# Side-chain changes in an antibody Fv designed against an ArsR-type protein

The target was an HTH arsR-type domain-containing protein from Actinomycetes.

Target sequence: MSDGALWSALADPHRRAIVALLLERPRPVGEIVEACGLSQPSTSKHLKVLREAGLVRVRQDAQRRVYALDPAPIAELDAWLAPYRKLWNRSLDALGRRLDETAPDDPEED

Starting Fv, numbered sequentially along each chain: VH: QVQLVQSGAEVKKPGASVKVSCKASGYTFTGSYLHWVRQAPGQGLEWMGEIYYYDGKTNYNEKFKSRVTMTRDTSTSTVYMELSSLRSEDTAVYYCARDIGFSALDLWGQGTTVTVSS VL: DIQMTQSPSSLSASVGDRVTITCRASQGIERDLAWYQQKPGKAPKLLIYSASYLHTGVPSRFSGSGSGTDFTFTISSLQPEDIATYYCQQYFTTPSTFGQGTKLEIK

Co-folded model of the target and the binder:
């Protein structure tokens, strides 16, 4: 799947809310509709966008359709963030070294 | 840690029933499907069915549907599989397993050996 | 029911070899295929899901590819601890079905 589809799918706050619901557990479509507070057609459009982006899958569970989160695109997003975490960690390491190099005797005991 | 711990080995006679337990731990929310898969000696894996832990809804392999019952007890984080009218060909290791939301099985119990002999 | 056919049924290879196992579905299953490793006396262990995604903690020498009906599992450089039986599984439709297994041995 393309990076553009993933980012576009997550740009909408309703779609992020749906993803958060599915992070907790798989849910039948009726529960998603109720939880979102949107019309059924609007919820279905959001689910279509999420499914086409690969963020959710649907399975037939007896007489109902159950949506679940697919962890793979989230893992790709996490990998995209890794260089930024390295940059932040270098900044924290530099701060730690500065604190170690310049740490005075603690003037307060609590 | 998330673990699935199954009940101990069983020896049964033909025509009897067996009920195997599988205890899940480490869940604060248990929105998983739990599956039962068996393996006869020297043979491959055979899917028996699944139960959605949250609401207890089941889907059974038609091969077993008349003889299998899967249930769950949310107060003890336990699922059960009962197989009735046992035959010698039901001799197998029975596994419970959790899926990742779409039926790939990422956590397996240790297996329960059921031996059916006269 | 969807029948899964694995090939070969057994395989002998040397440490460091590239090992390839195939799995064919009797009808299209999109990418709903998993690969498992099972060592004697133990439960199966998930290696790969959705045909090509490595499960958490699985070494990168394992890989998978394919879609539709033809799928491939590869160990890029065989290690001694990879002695096991390997199974594919389709989860596209109920009942979920497994291949017959491929027993991998080290020469």
């Amino acid at each position: 799947m393309s990076d553009g589809a993933l980012w576009s799918a997550l740009a909408d706050p309703h779609r992020r809310a749906i993803v958060a619901l599915l992070l907790e557990r798989p849910r039948p479509v009726g529960e998603i509709v109720e939880a979102c507070g949107l019309s059924q057609p609007s919820t279905s459009k959001h689910l279509k966008v999420l499914r086409e982006a690969g963020l959710v899958r649907v399975r037939q569970d007896a007489q109902r359709r159950v949506y679940a989160l697919d962890p793979a695109p989230i893992a790709e997003l996490d990998a995209w963030l890794a260089p930024y975490r390295k940059l932040w960690n270098r900044s924290l390491d530099a701060l730690g070294r500065r604190l170690d190099e310049t740490a005075p005797d603690d003037p307060e005991e609590d | 840690q998330v673990q699935l711990v199954q009940s101990g080995a069983e020896v049964k006679k033909p025509g009897a029933s067996v009920k195997v337990s599988c205890k899940a731990s480490g869940y604060t929310f248990t929105g998983s499907y739990l599956h039962w898969v068996r393996q006869a000696p020297g043979q491959g894996l055979e899917w028996m069915g699944e139960i959605y832990y949250y609401d207890g809804k089941t889907n059974y392999n038609e091969k077993f549907k008349s003889r299998v019952t899967m249930t769950r007890d949310t107060s003890t984080s336990t699922v059960y599989m009962e197989l009735s009218s046992l035959r010698s060909e039901d001799t197998a290791v029975y596994y419970c397993a959790r899926d990742i939301g779409f039926s790939a099985l990422d956590l397996w119990g240790q297996g329960t050996t059921v031996t059916v002999s006269s | 029911d969807i029948q899964m056919t694995q090939s070969p049924s057994s395989l002998s290879a040397s440490v460091g070899d590239r090992v390839t196992i195939t799995c064919r579905a009797s009808q299209g299953i999109e990418r709903d295929l998993a690969w498992y490793q099972q060592k004697p006396g133990k439960a199966p262990k998930l290696l790969i899901y959705s045909a090509s995604y490595l499960h958490t903690g699985v070494p990168s020498r394992f890989s998978g590819s394919g879609s539709g009906t033809d799928f491939t599992f590869t160990i890029s450089s065989l290690q001694p601890e990879d002695i096991a039986t390997y199974y594919c599984q389709q989860y596209f439709t109920t009942p979920s079905t497994f291949g017959q297994g491929t027993k991998l041995e080290i020469k």

All structures and effects on binding described here were computational judgements of a modelled interface, and none was measured.

## 1. Heavy-chain aspartate 55 to valine

Changing aspartate 55 to valine in CDR-H2 was predicted to be very harmful. The aspartate had formed a salt bridge with target Arg64, which an uncharged valine cannot do. The variant could not be placed reliably on the target, suggesting that this charge pair helped anchor the loop. The starting design remained the template.

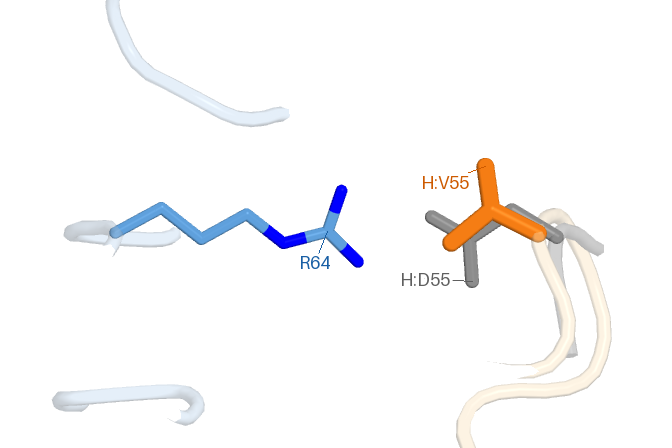
Heavy-chain aspartate 55 to valine, laid onto the earlier pose near target Arg64, with the old side chain gray, the new one orange and target residues blue. These views use one predicted model apiece and draw its polar contacts as dashes; the text follows the consensus of the predictions, so the two can differ.

## 2. Heavy-chain tyrosine 52 to glutamine

Glutamine in place of this CDR-H2 tyrosine was also predicted to be severely harmful. Tyr52 had hydrogen-bonded to the backbone of target Pro26, whereas the variant had no dependable binding position. Glutamine can donate hydrogen bonds too, so the ring's reach and rigidity probably mattered.

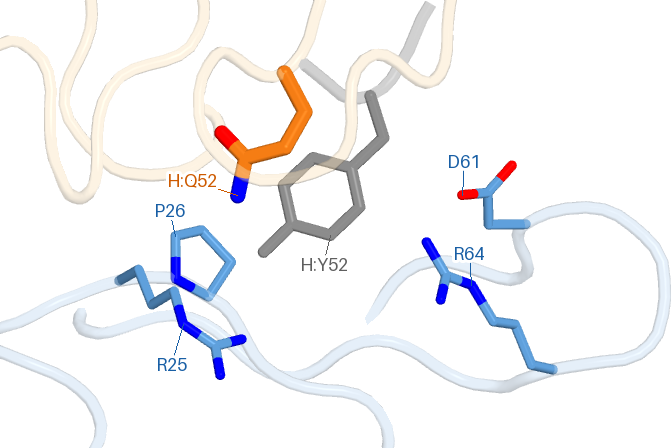
Heavy-chain tyrosine 52 to glutamine, with target Arg25, Pro26, Asp61 and Arg64.

## 3. Heavy-chain tyrosine 54 to aspartate and asparagine 59 to serine

Together, these CDR-H2 changes were predicted to be highly harmful. Tyr54 had lain against target Arg25 and hydrogen-bonded to it, while Asn59 had hydrogen-bonded to target Asp61 and the Ala62 backbone. Both replacements were shorter, but the modelled complex was uncertain, and this variant alone could not separate their effects.

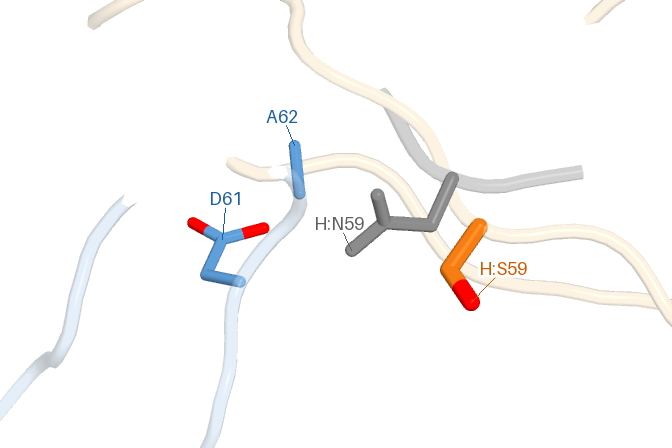
Heavy-chain asparagine 59 to serine, with target Asp61 and Ala62.

## 4. Light-chain aspartate 32 to tryptophan

Changing aspartate 32 to tryptophan in CDR-L1 was predicted to be helpful, and the variant became the template. A salt bridge with target Arg57 gave way to packing against both Arg57 and Asp70. Light-chain Arg31 gained a salt bridge with target Asp70, and the backbones of light-chain Tyr91 and Phe92 gained hydrogen bonds to Arg57. The broad indole may have suited the arginine's flat guanidinium group while letting neighbouring residues supply polar partners.

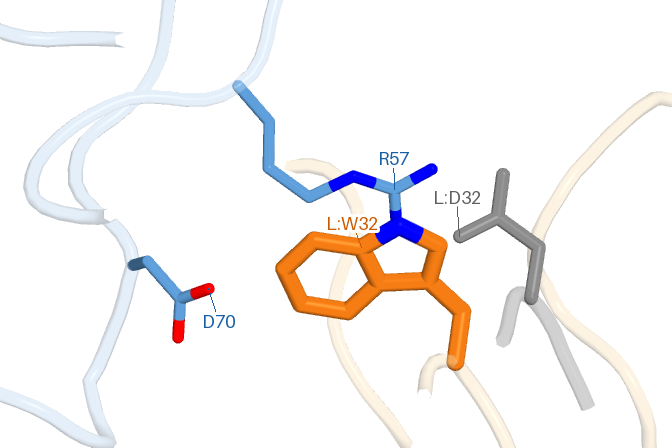
Light-chain aspartate 32 to tryptophan, with target Arg57 and Asp70.

## 5. Heavy-chain asparagine 59 to serine

Tested alone, this change was predicted to be harmless, and the template was retained. Asn59 now only grazed target Arg59 and Asp61, so little was lost when serine made no lasting contact. This pointed towards position 54 as the problem in variant 3, although the template had since changed.

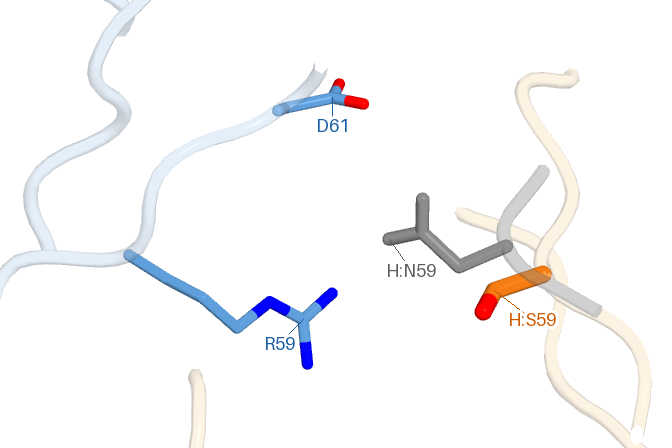
Heavy-chain asparagine 59 to serine, with target Arg59 and Asp61.

## 6. Heavy-chain tyrosine 54 to glutamate

The change to glutamate was predicted to be strongly harmful. The new side chain still rested against target Arg25, but the tyrosine's hydrogen bond was gone and no salt bridge replaced it. Both acidic replacements appeared in poor variants, suggesting that Arg25 was better served by an aromatic ring and hydroxyl than by an opposite charge.

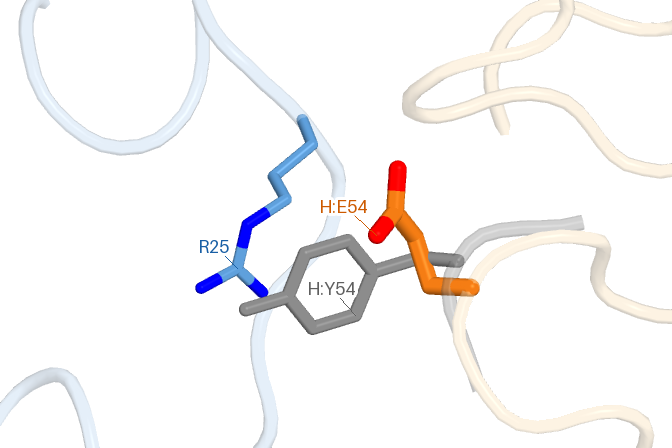
Heavy-chain tyrosine 54 to glutamate, with target Arg25.

## 7. Light-chain tyrosine 49 to leucine and tyrosine 53 to isoleucine

This pair was predicted to be harmful. Framework Tyr49 had covered Pro71 and Ala72 in a target helix, but leucine kept no stable contact. In CDR-L2, Tyr53 had touched target Ala72 and Glu76 and hydrogen-bonded to the latter, whereas isoleucine reached only Ala72. The aliphatic side chains were probably too short, though neither change could be blamed individually. A new hydrogen bond from heavy-chain Tyr33 to target Asp61 did not compensate.

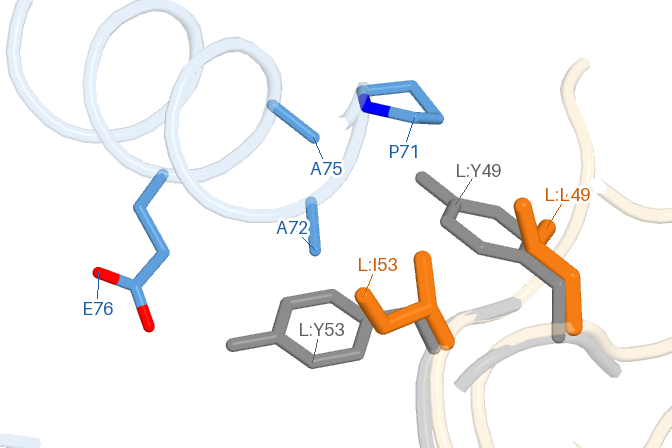
Light-chain tyrosine 49 to leucine and tyrosine 53 to isoleucine, with target Pro71, Ala72, Ala75 and Glu76.

## 8. Heavy-chain phenylalanine 102 to tyrosine

Adding a hydroxyl to this CDR-H3 ring was predicted to be harmful. Phe102 had nestled against the target's strands at Arg57, Val58, Arg59, Val66, Tyr67 and Ala68, with its backbone hydrogen-bonded to Arg57. Tyrosine left that site and met target Pro71 instead, probably because the snug space could not accommodate the extra polar group. Heavy-chain Tyr33 gained contacts with target Arg59 and Asp61, without offsetting the loss.

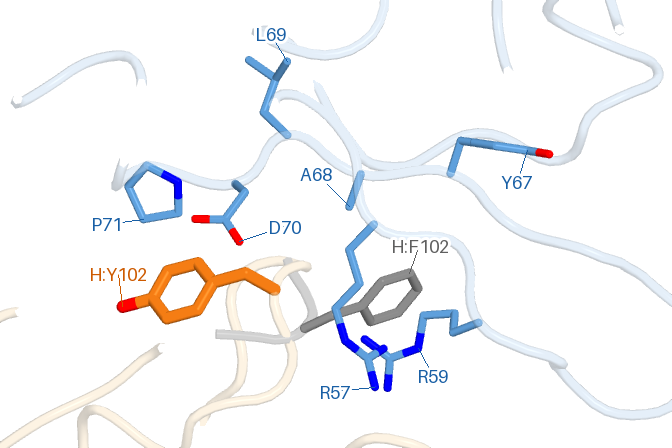
Heavy-chain phenylalanine 102 to tyrosine, with target Arg57, Arg59 and Tyr67 to Pro71.

## 9. Heavy-chain aspartate 99 to proline

Proline at this CDR-H3 position was predicted to be helpful and was carried forward. Asp99 had paired with target Arg59 in the starting design, but it had no persistent contact in the template, and neither did proline.

The effect therefore seemed indirect, perhaps through stiffening of the loop. Heavy-chain Ile100 came to rest on target Pro71, while heavy-chain Tyr33 and Tyr52 gained hydrogen bonds to target Asp61 and Arg25, respectively. The light chain gave up its Arg31 salt bridge and Phe92 backbone bond.

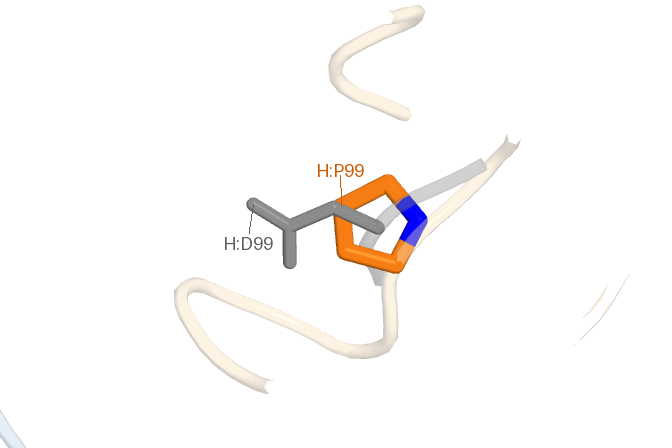
Heavy-chain aspartate 99 to proline, with no target residue close enough to be drawn.

## 10. Heavy-chain lysine 57 to arginine

This conservative CDR-H2 change was predicted to be harmless, leaving the template as it was. Lysine had just brushed target Arg64, and arginine brought its positive charge close to that residue. Neither the possible repulsion nor the loss of the bond between heavy-chain Tyr33 and target Asp61 carried an evident cost.

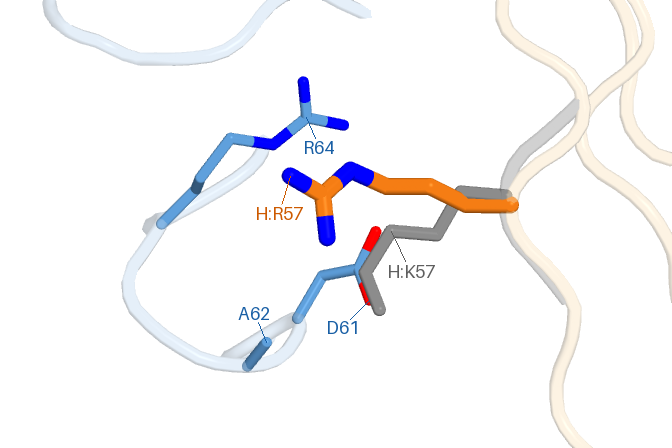
Heavy-chain lysine 57 to arginine, with target Asp61, Ala62 and Arg64.

## 11. Light-chain phenylalanine 92 to lysine and proline 95 to threonine

These CDR-L3 changes were jointly predicted to be helpful, and both entered the template. Phe92 had been only marginally in contact with target Arg57, whereas Lys92 hydrogen-bonded to it through the backbone. Position 95 made no sustained contact before or after. Light-chain Thr94 settled against target Arg59, and heavy-chain Tyr33 lost its bond to target Asp61. A shift in loop shape was a plausible explanation, but neither change could be credited alone.

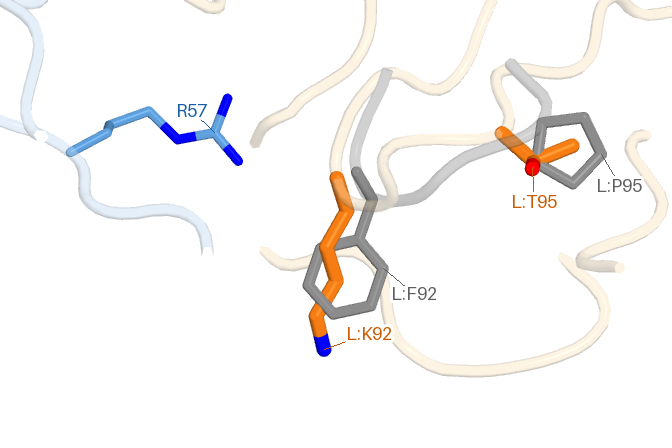
Light-chain phenylalanine 92 to lysine and proline 95 to threonine, with target Arg57.

## 12. Heavy-chain lysine 57 to arginine

On the new template, this change was again predicted to be harmless and was not adopted. Lysine had only skimmed target Asp61 and Arg64. Arginine formed a salt bridge with Asp61 but also approached Arg64, so attraction and repulsion may have cancelled.

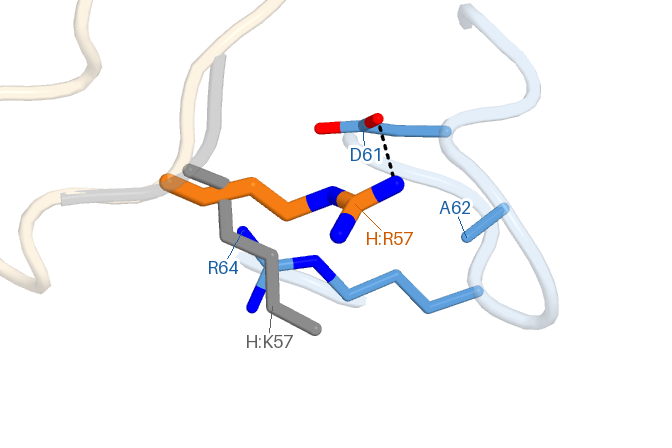
Heavy-chain lysine 57 to arginine, with target Asp61, Ala62 and Arg64.

## 13. Light-chain threonine 94 to isoleucine

Isoleucine at this CDR-L3 position was predicted to be harmless, and threonine was retained. Both branched side chains leaned on target Arg59, suggesting that the hydroxyl was dispensable. The backbone bonds from light-chain Tyr91 and Lys92 to target Arg57 disappeared, and the contacts did not explain why this cost so little.

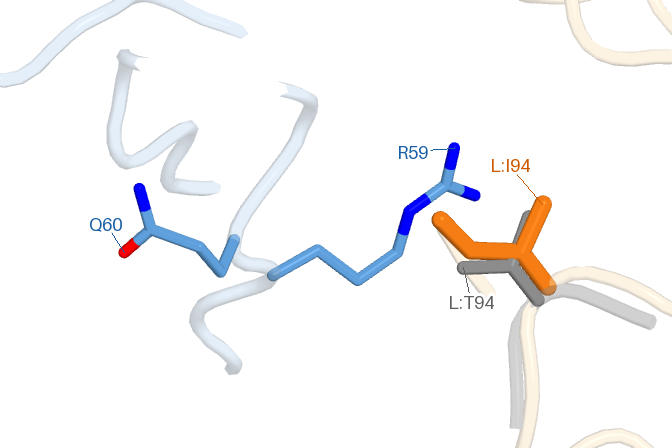
Light-chain threonine 94 to isoleucine, with target Arg59 and Gln60.

## 14. Heavy-chain threonine 30 to isoleucine

This CDR-H1 change was predicted to be harmless but brought no gain, so the template stood. Threonine had made glancing contact with target Arg25, and isoleucine made none consistently, as suited a position at the rim of the interface.

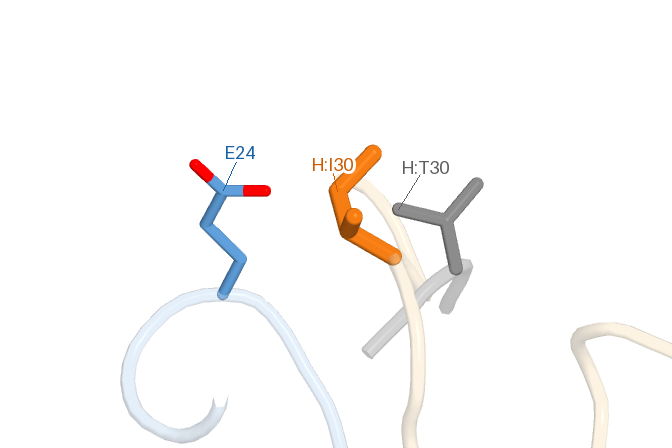
Heavy-chain threonine 30 to isoleucine, with target Glu24.

## 15. Light-chain tyrosine 49 to aspartate

Changing tyrosine 49 to aspartate was predicted to be very harmful. Contact with target Pro71 and Ala72 vanished, and light-chain Trp32 lost its packing against target Asp70. A short, charged side chain was probably ill suited to this nonpolar patch. Since leucine had also lost contact here, the ring's size seemed important.

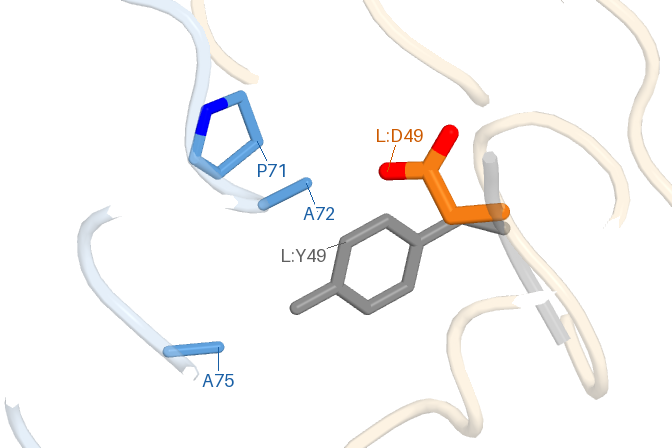
Light-chain tyrosine 49 to aspartate, with target Pro71, Ala72 and Ala75.

## The best design and the target's preferences

Variant 11 was the best overall, with a confidently modelled interface and predicted binding far better than the starting design's. It carried heavy-chain Pro99 and light-chain Trp32, Lys92 and Thr95.

Final sequence: VH: QVQLVQSGAEVKKPGASVKVSCKASGYTFTGSYLHWVRQAPGQGLEWMGEIYYYDGKTNYNEKFKSRVTMTRDTSTSTVYMELSSLRSEDTAVYYCARPIGFSALDLWGQGTTVTVSS VL: DIQMTQSPSSLSASVGDRVTITCRASQGIERWLAWYQQKPGKAPKLLIYSASYLHTGVPSRFSGSGSGTDFTFTISSLQPEDIATYYCQQYKTTTSTFGQGTKLEIK

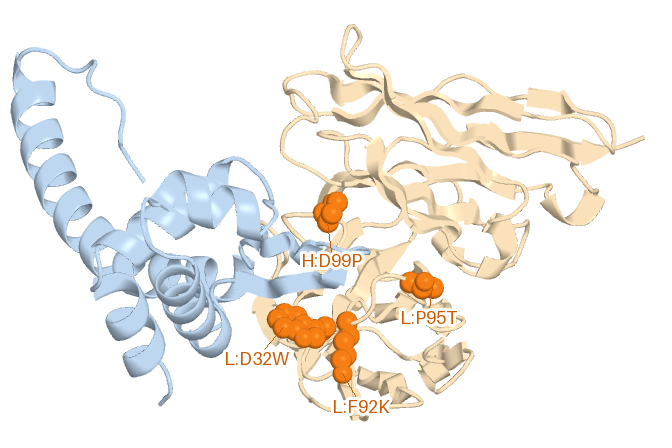
The final complex, with the target pale blue, the binder pale orange and side chains differing from the start as orange spheres.

The predictions favoured aromatic side chains across much of the site. Heavy-chain Phe102 suited the target's strands, and light-chain Trp32 suited target Arg57 and Asp70. Tyrosines were preferred at heavy-chain 52 and 54, facing target Pro26 and Arg25, and at light-chain 49 and 53, facing the helix at Pro71, Ala72 and Glu76.

Charge was favoured at heavy-chain Asp55, opposite target Arg64. Heavy-chain Glu50 also paired with target Arg59, though it was never varied. Heavy-chain Pro99 and the light-chain Lys92 and Thr95 pair appeared to help through loop shape, while heavy-chain 30, 57 and 59 and light-chain 94 tolerated the changes tried.

The predictions argued against shrinking the contacting tyrosines, adding a hydroxyl to heavy-chain Phe102, removing the charge at heavy-chain 55, or choosing an acidic side chain merely because a target arginine lay nearby.